Substitutions in a nanobody against a GIY-YIG domain-containing protein

The target was a GIY-YIG domain-containing protein from Pseudomonadota.

Target sequence: MTSDQQGGWVYIMADRYRGTMYVGVTANLAARIHQHRLGEGSDFCTRYGLVHLVWAEHADDIASCIEHEKRLKRWRRQWKFDLIERANPDWRDMFDTLA

Starting nanobody, numbered sequentially rather than by an antibody scheme: QVQLVESGGGLVQPGGSLRLSCAASGFSGVSFRVYPMGWFRQAPGQGLEAVAAIDIFKDSTYYADSVKGRFTISRDNSKNTLYLQMNSLRAEDTAVYYCAASGRIRLSSSSSANYWGQGTLVTVSS

Structure prediction before any mutation:
């Protein structure tokens, strides 16, 4: 596990194509997404069944990730669709790419 | 595929101004807004230098120390266009200027750029 000062990930979970979305931050992406898939990540993700990782980006420090998370939460839904679809047009679950 | 075309370069006297434009296309239904954009330059005999960048979050900008206060980066998401307003130009600003875009949230260096324009020459000379 890397230290909180080395970097982190901002990410988006979803339940389906252009569905309900959750924006989060973590220092360890694979571990955090595994928690979400087990229903252990957040009450929101558990309540709405958000178990697919549809977008993620690394930044060199966790403070940048937290800032990005806050800004993404304020974005319109359509802009988040565009962000995801830039590289993942079908909203495929990316969890298996984390191995 | 995303394509970037620069324009607005030319010959200008020291102290003068130029405005560079970068027209972006090829998004396949994805908004220009989600691509961080920036300007890089390369003077003769020099490496590539980051000049200015604007991320996907409105009003988040970066400037090289050498251009702060003189250059302004901006974007118009409705026109798919990035701009660089260059004021108080100096001889050391002479370079080929390149528009760049990234598949990341922020364009922090040339190594993070995914798409490049062909470049436009700016010459500052009396």

All structures and binding changes described here were predicted computationally, and none was measured.

Round 1 made the substitution Y35N in the binder's CDR1, where the tyrosine lay against target R86. The variant was predicted to bind far worse than the start and could not be placed reliably on the target. Asparagine was probably too short to replace the broad face that an aromatic ring offers an arginine.

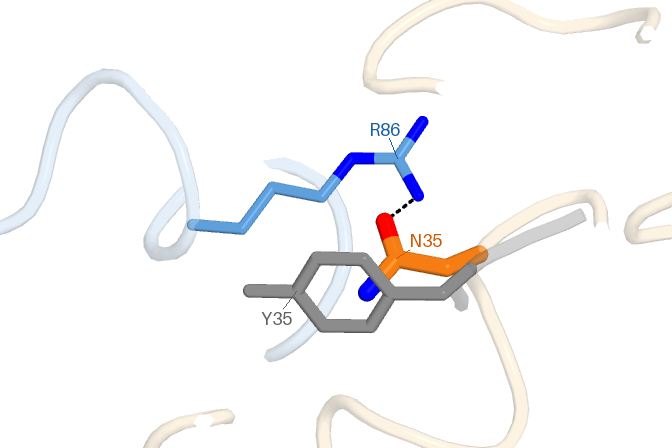
Binder Y35N beside target R86, with the old side chain in gray, the new one in orange and the target residue in blue. Here and below, any dashes link polar atoms that lie close in one sampled model; the text goes by what most predictions agree on, which may be fewer bonds.

Round 2 combined S31H in CDR1 with S60G in CDR2. Binder S31 had rested against target D82, and S60 had hydrogen-bonded to target R71. The result was a large predicted loss, with no dependable binding geometry. Crowding near D82 or removal of the hydroxyl at position 60 could have been responsible.

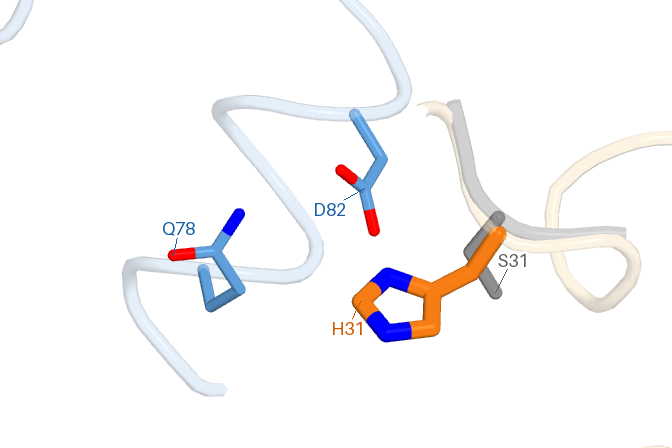
Binder S31H with target Q78 and D82.

Round 3 paired S31H with G29N, changing both the serine against target D82 and a CDR1 glycine that grazed the same aspartate. By the model, this variant was less likely to bind, and its placement was uncertain. Histidine may fit poorly at position 31, although it was never tested alone.

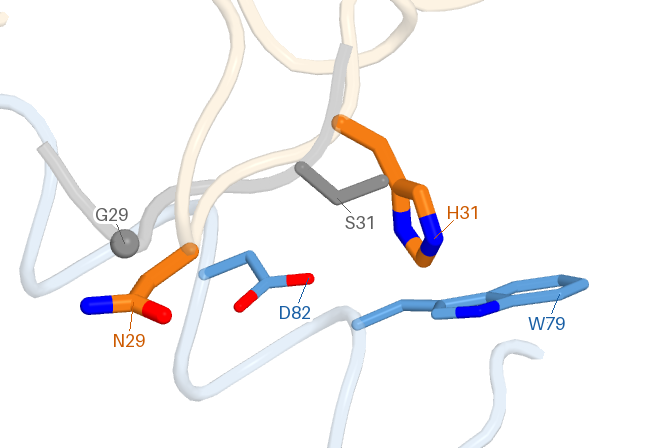
Binder S31H and G29N with target W79 and D82.

Round 4 introduced R33M in CDR1 and I105N in CDR3. The arginine had contacted W79 on a target helix, and the isoleucine had covered W55 and E57 on a target strand. The pair was predicted to be harmful and gave no trustworthy complex. A polar amide may be a poor partner for W55, but the effect of losing the arginine could not be separated.

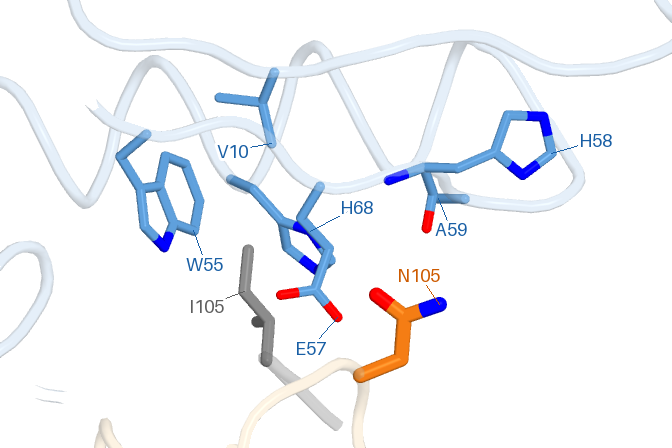
Binder I105N, overlaid on the starting pose, with target residues including W55, E57 and H68.

Round 5 tested V34R in CDR1 and F57Y in CDR2. Binder V34 had nestled among target W75, D82, L83 and R86, with a backbone hydrogen bond to R86, while F57 had met target H68, R71, L72 and W75. The variant was far inferior by the score, and its contacts could not be assigned. A long, charged side chain plausibly overfilled the valine's site, though the added hydroxyl at position 57 may also have mattered.

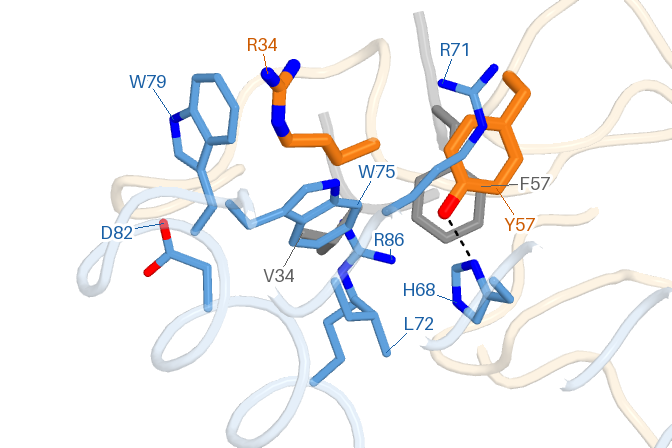
Binder F57Y and V34R with target residues including H68, W75, D82 and R86.

Round 6 made R104S in CDR3, where the arginine touched target E57 and its backbone hydrogen-bonded to target R86. The substitution was predicted to be harmless, but it brought no advantage and was not kept. Serine lost the E57 contact and retained the backbone bond, suggesting that the main chain mattered more here than the side chain.

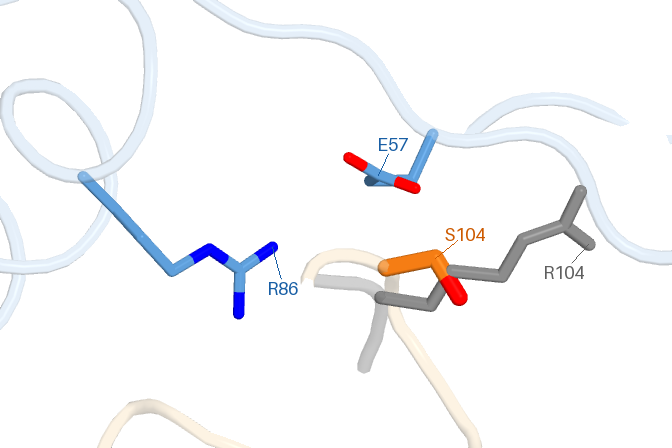
Binder R104S with target E57 and R86.

Round 7 combined Y35K and I105W, replacing the ring against target R86 and the isoleucine over target W55 and E57. Binding was predicted to be far worse, and no reliable pose emerged. Lysine would put a positive charge beside R86, and tryptophan may have been too bulky for the strand surface.

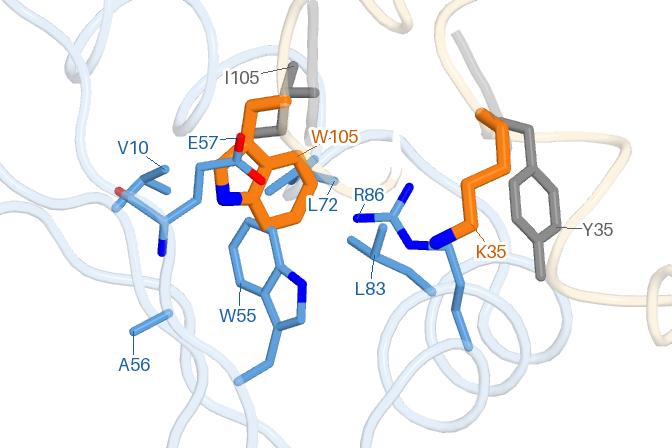
Binder I105W and Y35K, overlaid on the starting pose, with target residues including W55, E57 and R86.

Round 8 introduced R33K at the contact with target W79, and F57L at the patch formed by target H68, R71, L72 and W75. This gave a large predicted loss and left the complex poorly defined. Keeping the charge at one site and the hydrophobicity at the other was not enough, so shape probably mattered in at least one.

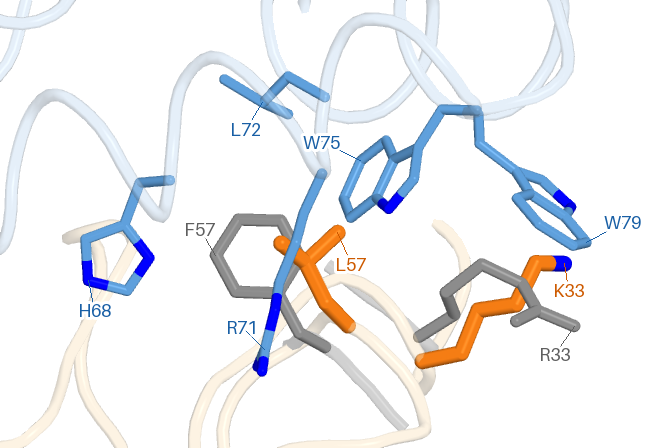
Binder F57L and R33K with target H68, R71, L72, W75 and W79.

Round 9 made V30A and Y35R in CDR1. The valine had leaned on target D82, E85 and R86, and the tyrosine on R86. The model judged the variant much less likely to bind and found no convincing orientation. All three replacements of Y35 had now accompanied large predicted losses, consistent with a need for its ring, although only Y35N was tested alone.

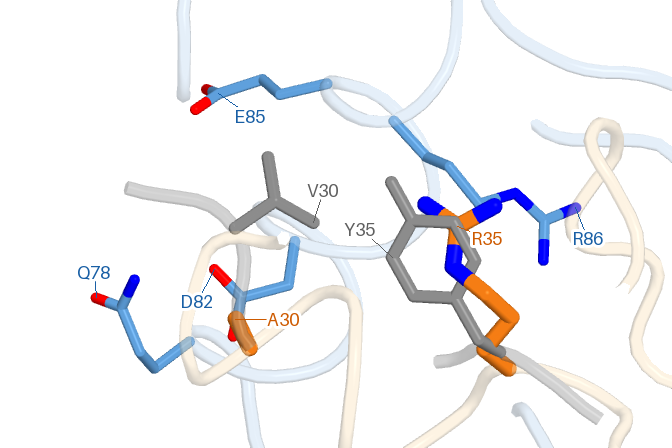
Binder V30A and Y35R, overlaid on the starting pose, with target Q78, D82, E85 and R86.

Round 10 tested R33Y and I105Q, at the contacts with target W79 and with target W55 and E57, respectively. The pair was predicted to be very harmful, and the interface was unresolved. As in round 4, either removing the arginine or making position 105 polar could have accounted for this.

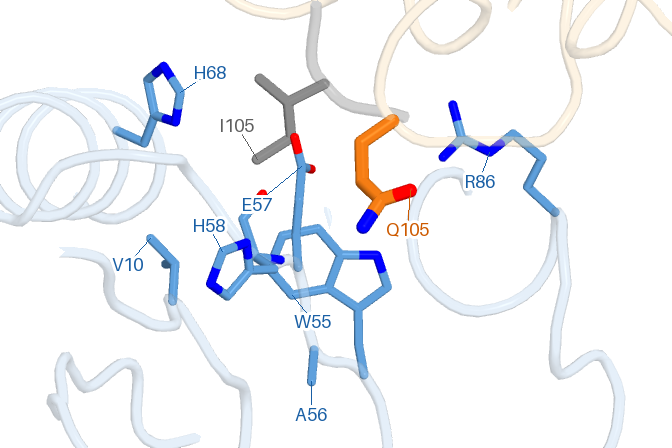
Binder I105Q with target residues including W55, E57 and H68.

Round 11 combined G29F in CDR1 with K58G in CDR2, whose original residues only brushed target D82 and R71, respectively. The variant was inferior by the score and lacked a credible pose. Such marginal contacts did not explain the result.

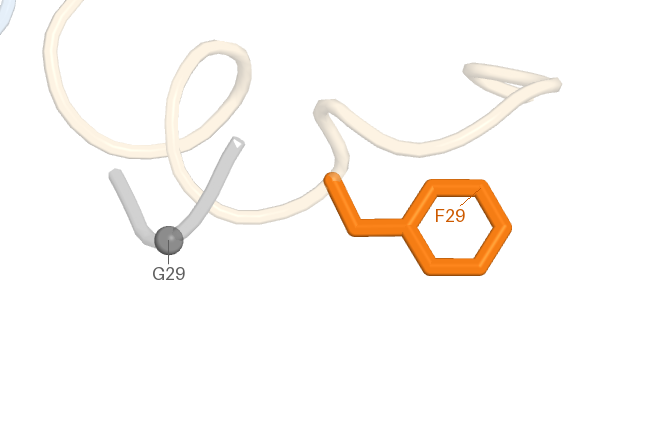
Binder G29F, overlaid on the starting pose, with no target residue close enough to be drawn.

Round 12 made R33S alone, shortening the side chain that lay along target W79. It was predicted to bind far worse, with no secure placement. This isolated the importance of binder R33, whose long chain and flat, charged tip probably suited the face of the tryptophan.

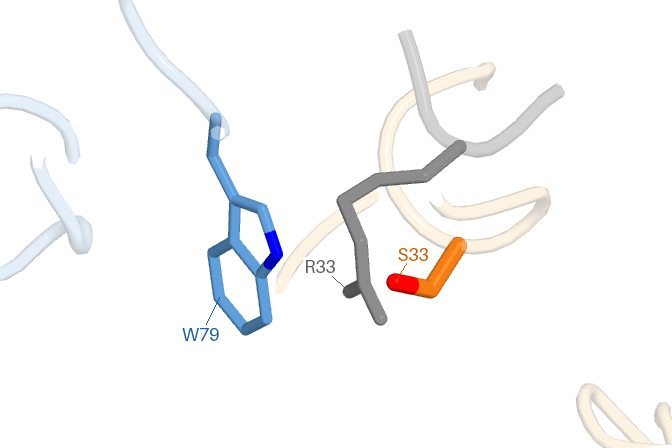
Binder R33S with target W79.

Round 13 introduced F57D and S60T, altering the ring against target H68, R71, L72 and W75 and the serine bonded to R71. A large predicted loss followed, and the start remained the best design so far. The new contacts were uncertain, but pressing a carboxylate against L72 and W75 would likely be costly.

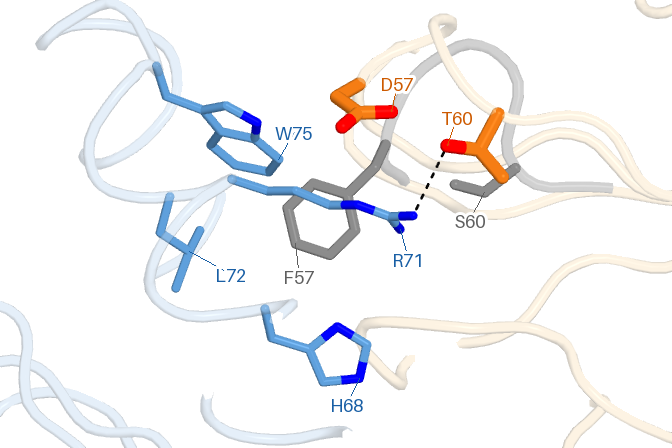
Binder F57D and S60T with target H68, R71, L72 and W75.

Round 14 paired V30S with M37L in CDR1. The valine had contacted target D82, E85 and R86, whereas the methionine had no persistent target contact. The variant was predicted to bind better and became the best design so far. Binder S30 only skimmed D82 and R86, and L37 stayed out of steady contact. Serine may have suited the charged surroundings, or leucine may have improved the nanobody's own packing, but neither could be credited alone.

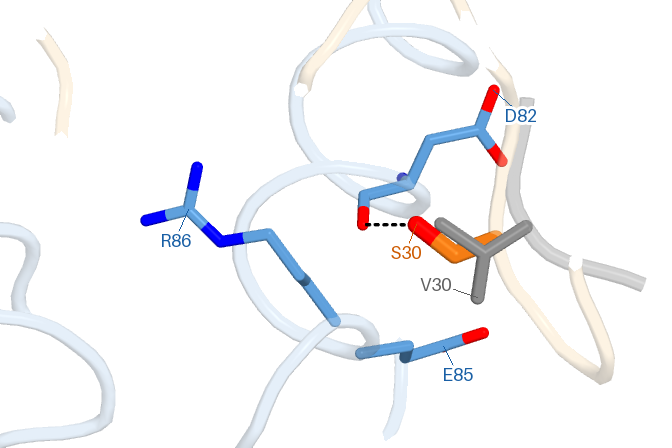
Binder V30S with target D82, E85 and R86.

Round 15 added P36A to that design, at a CDR1 proline in glancing contact with target R86. It produced a large predicted gain and was carried forward. The alanine made no steady target contact, but binder I105 now also reached target H68. The effect was therefore probably indirect, perhaps because removing the proline's backbone constraint let the loops settle differently.

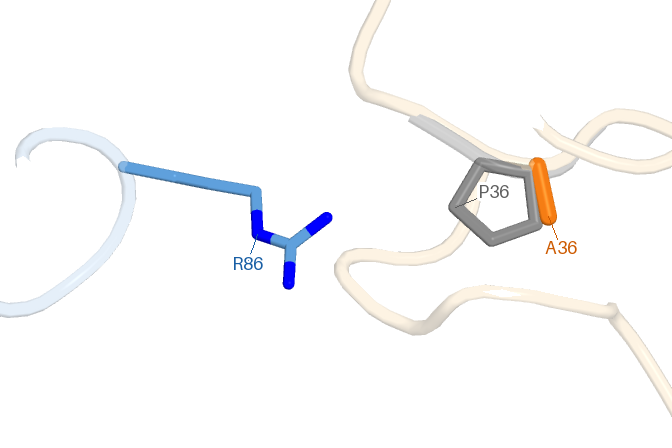
Binder P36A with target R86.

Round 16 tested F57W and K58G. Binder F57 had sat against target H68, R71, L72 and W75, by now with a backbone hydrogen bond to R71, while K58 had no lasting contact. The variant was superior by the score, and both substitutions were kept. Binder W57 touched the same residues and hydrogen-bonded to H68, while the backbone bond to R71 was no longer seen. The larger ring and its NH donor offered a plausible explanation, although a contribution from the glycine could not be excluded.

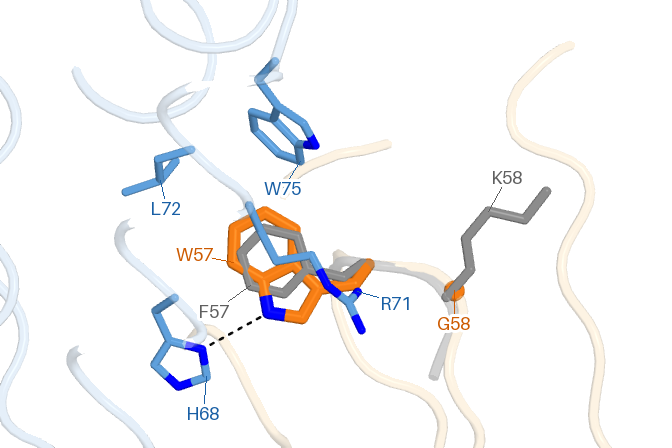
Binder F57W and K58G with target H68, R71, L72 and W75.

Round 17 made R33L, where the arginine now contacted both W75 and W79 of the target. It was predicted to be harmful relative to the best design so far and was dropped. Leucine still touched both tryptophans, but binder S30 lost a hydrogen bond it had acquired to the backbone of target D82, and binder S31 lost its packing against D82. Arginine may thus have helped to position CDR1 in a way that nonpolar contact alone did not.

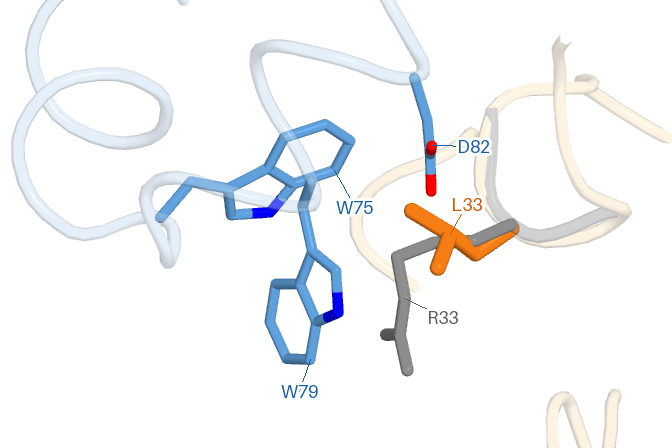
Binder R33L with target W75, W79 and D82.

Round 18 combined I56F and W57V in CDR2. The isoleucine had touched target W75, and the tryptophan had occupied the patch of target H68, R71, L72 and W75, bonding to H68. By the model, the variant was much less likely to bind, and it was set aside without a reliable pose. Valine probably covered too little of the patch, and phenylalanine may have crowded W75.

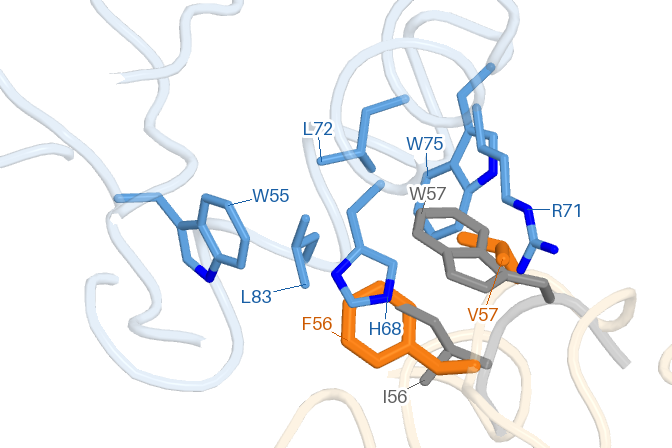
Binder W57V and I56F with target residues including H68, R71, L72 and W75.

Round 19 made G29S, at a glycine that now lay just within reach of target E85. Predicted binding was essentially unchanged, and the substitution was not retained. The serine hydrogen-bonded to the backbone of E85, but a bond at the edge of the interface may have done little more than replace one to water.

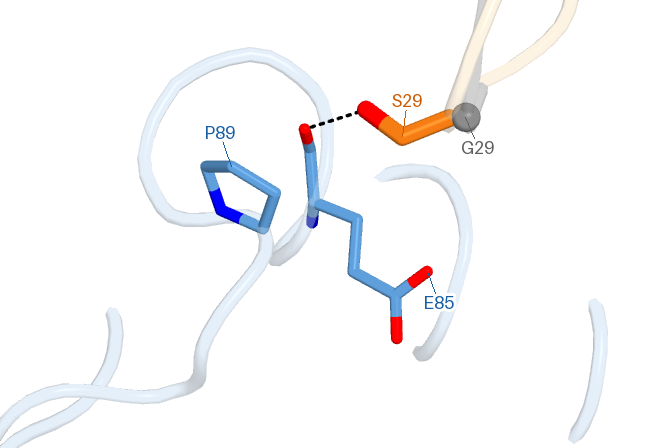
Binder G29S with target E85 and P89.

The best design overall was that of round 16, carrying V30S, P36A, M37L, F57W and K58G. It was predicted to bind far better than the start, with a confidently modelled interface.

Final sequence: QVQLVESGGGLVQPGGSLRLSCAASGFSGSSFRVYALGWFRQAPGQGLEAVAAIDIWGDSTYYADSVKGRFTISRDNSKNTLYLQMNSLRAEDTAVYYCAASGRIRLSSSSSANYWGQGTLVTVSS

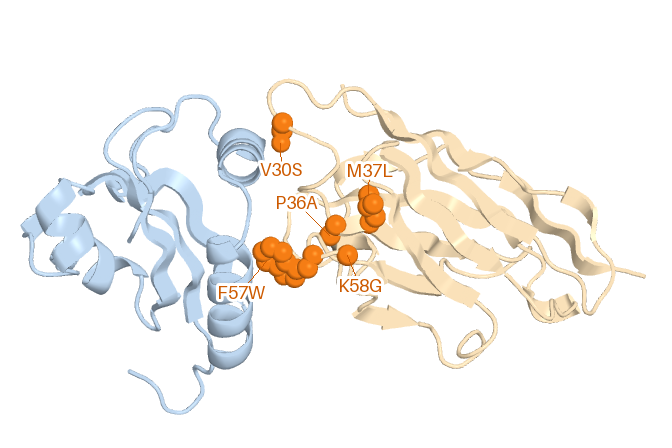
The final complex, with the target in pale blue, the binder in pale orange and the side chains that differ from the start as orange spheres.

Overall, the predictions favored a binder that covered the target's tryptophans and engaged R86 from several sides. In CDR1, this meant arginine at 33 against target W75 and W79, a compact nonpolar valine at 34 and tyrosine at 35 against target R86, with serines at 30 and 31 hydrogen-bonding to target D82. Alanine was strongly preferred to proline at 36, despite making no steady contact. In CDR2, the favored design had isoleucine at 56 on target W75, a large aromatic at 57, with tryptophan bonding to target H68, and a salt bridge from binder D59 to target R71. In CDR3, it had isoleucine at 105 across target W55, E57 and H68, and the backbone of binder G103 joined that of V34 in bonding to target R86. Binder positions 29 and 104 tolerated serine.

The predictions argued most directly against serine or leucine at 33 and asparagine at 35. On the weaker evidence of paired substitutions, they also disfavored histidine at 31, positive charge at 34 or 35, nonaromatic residues at 57, and polar or very bulky residues at 105.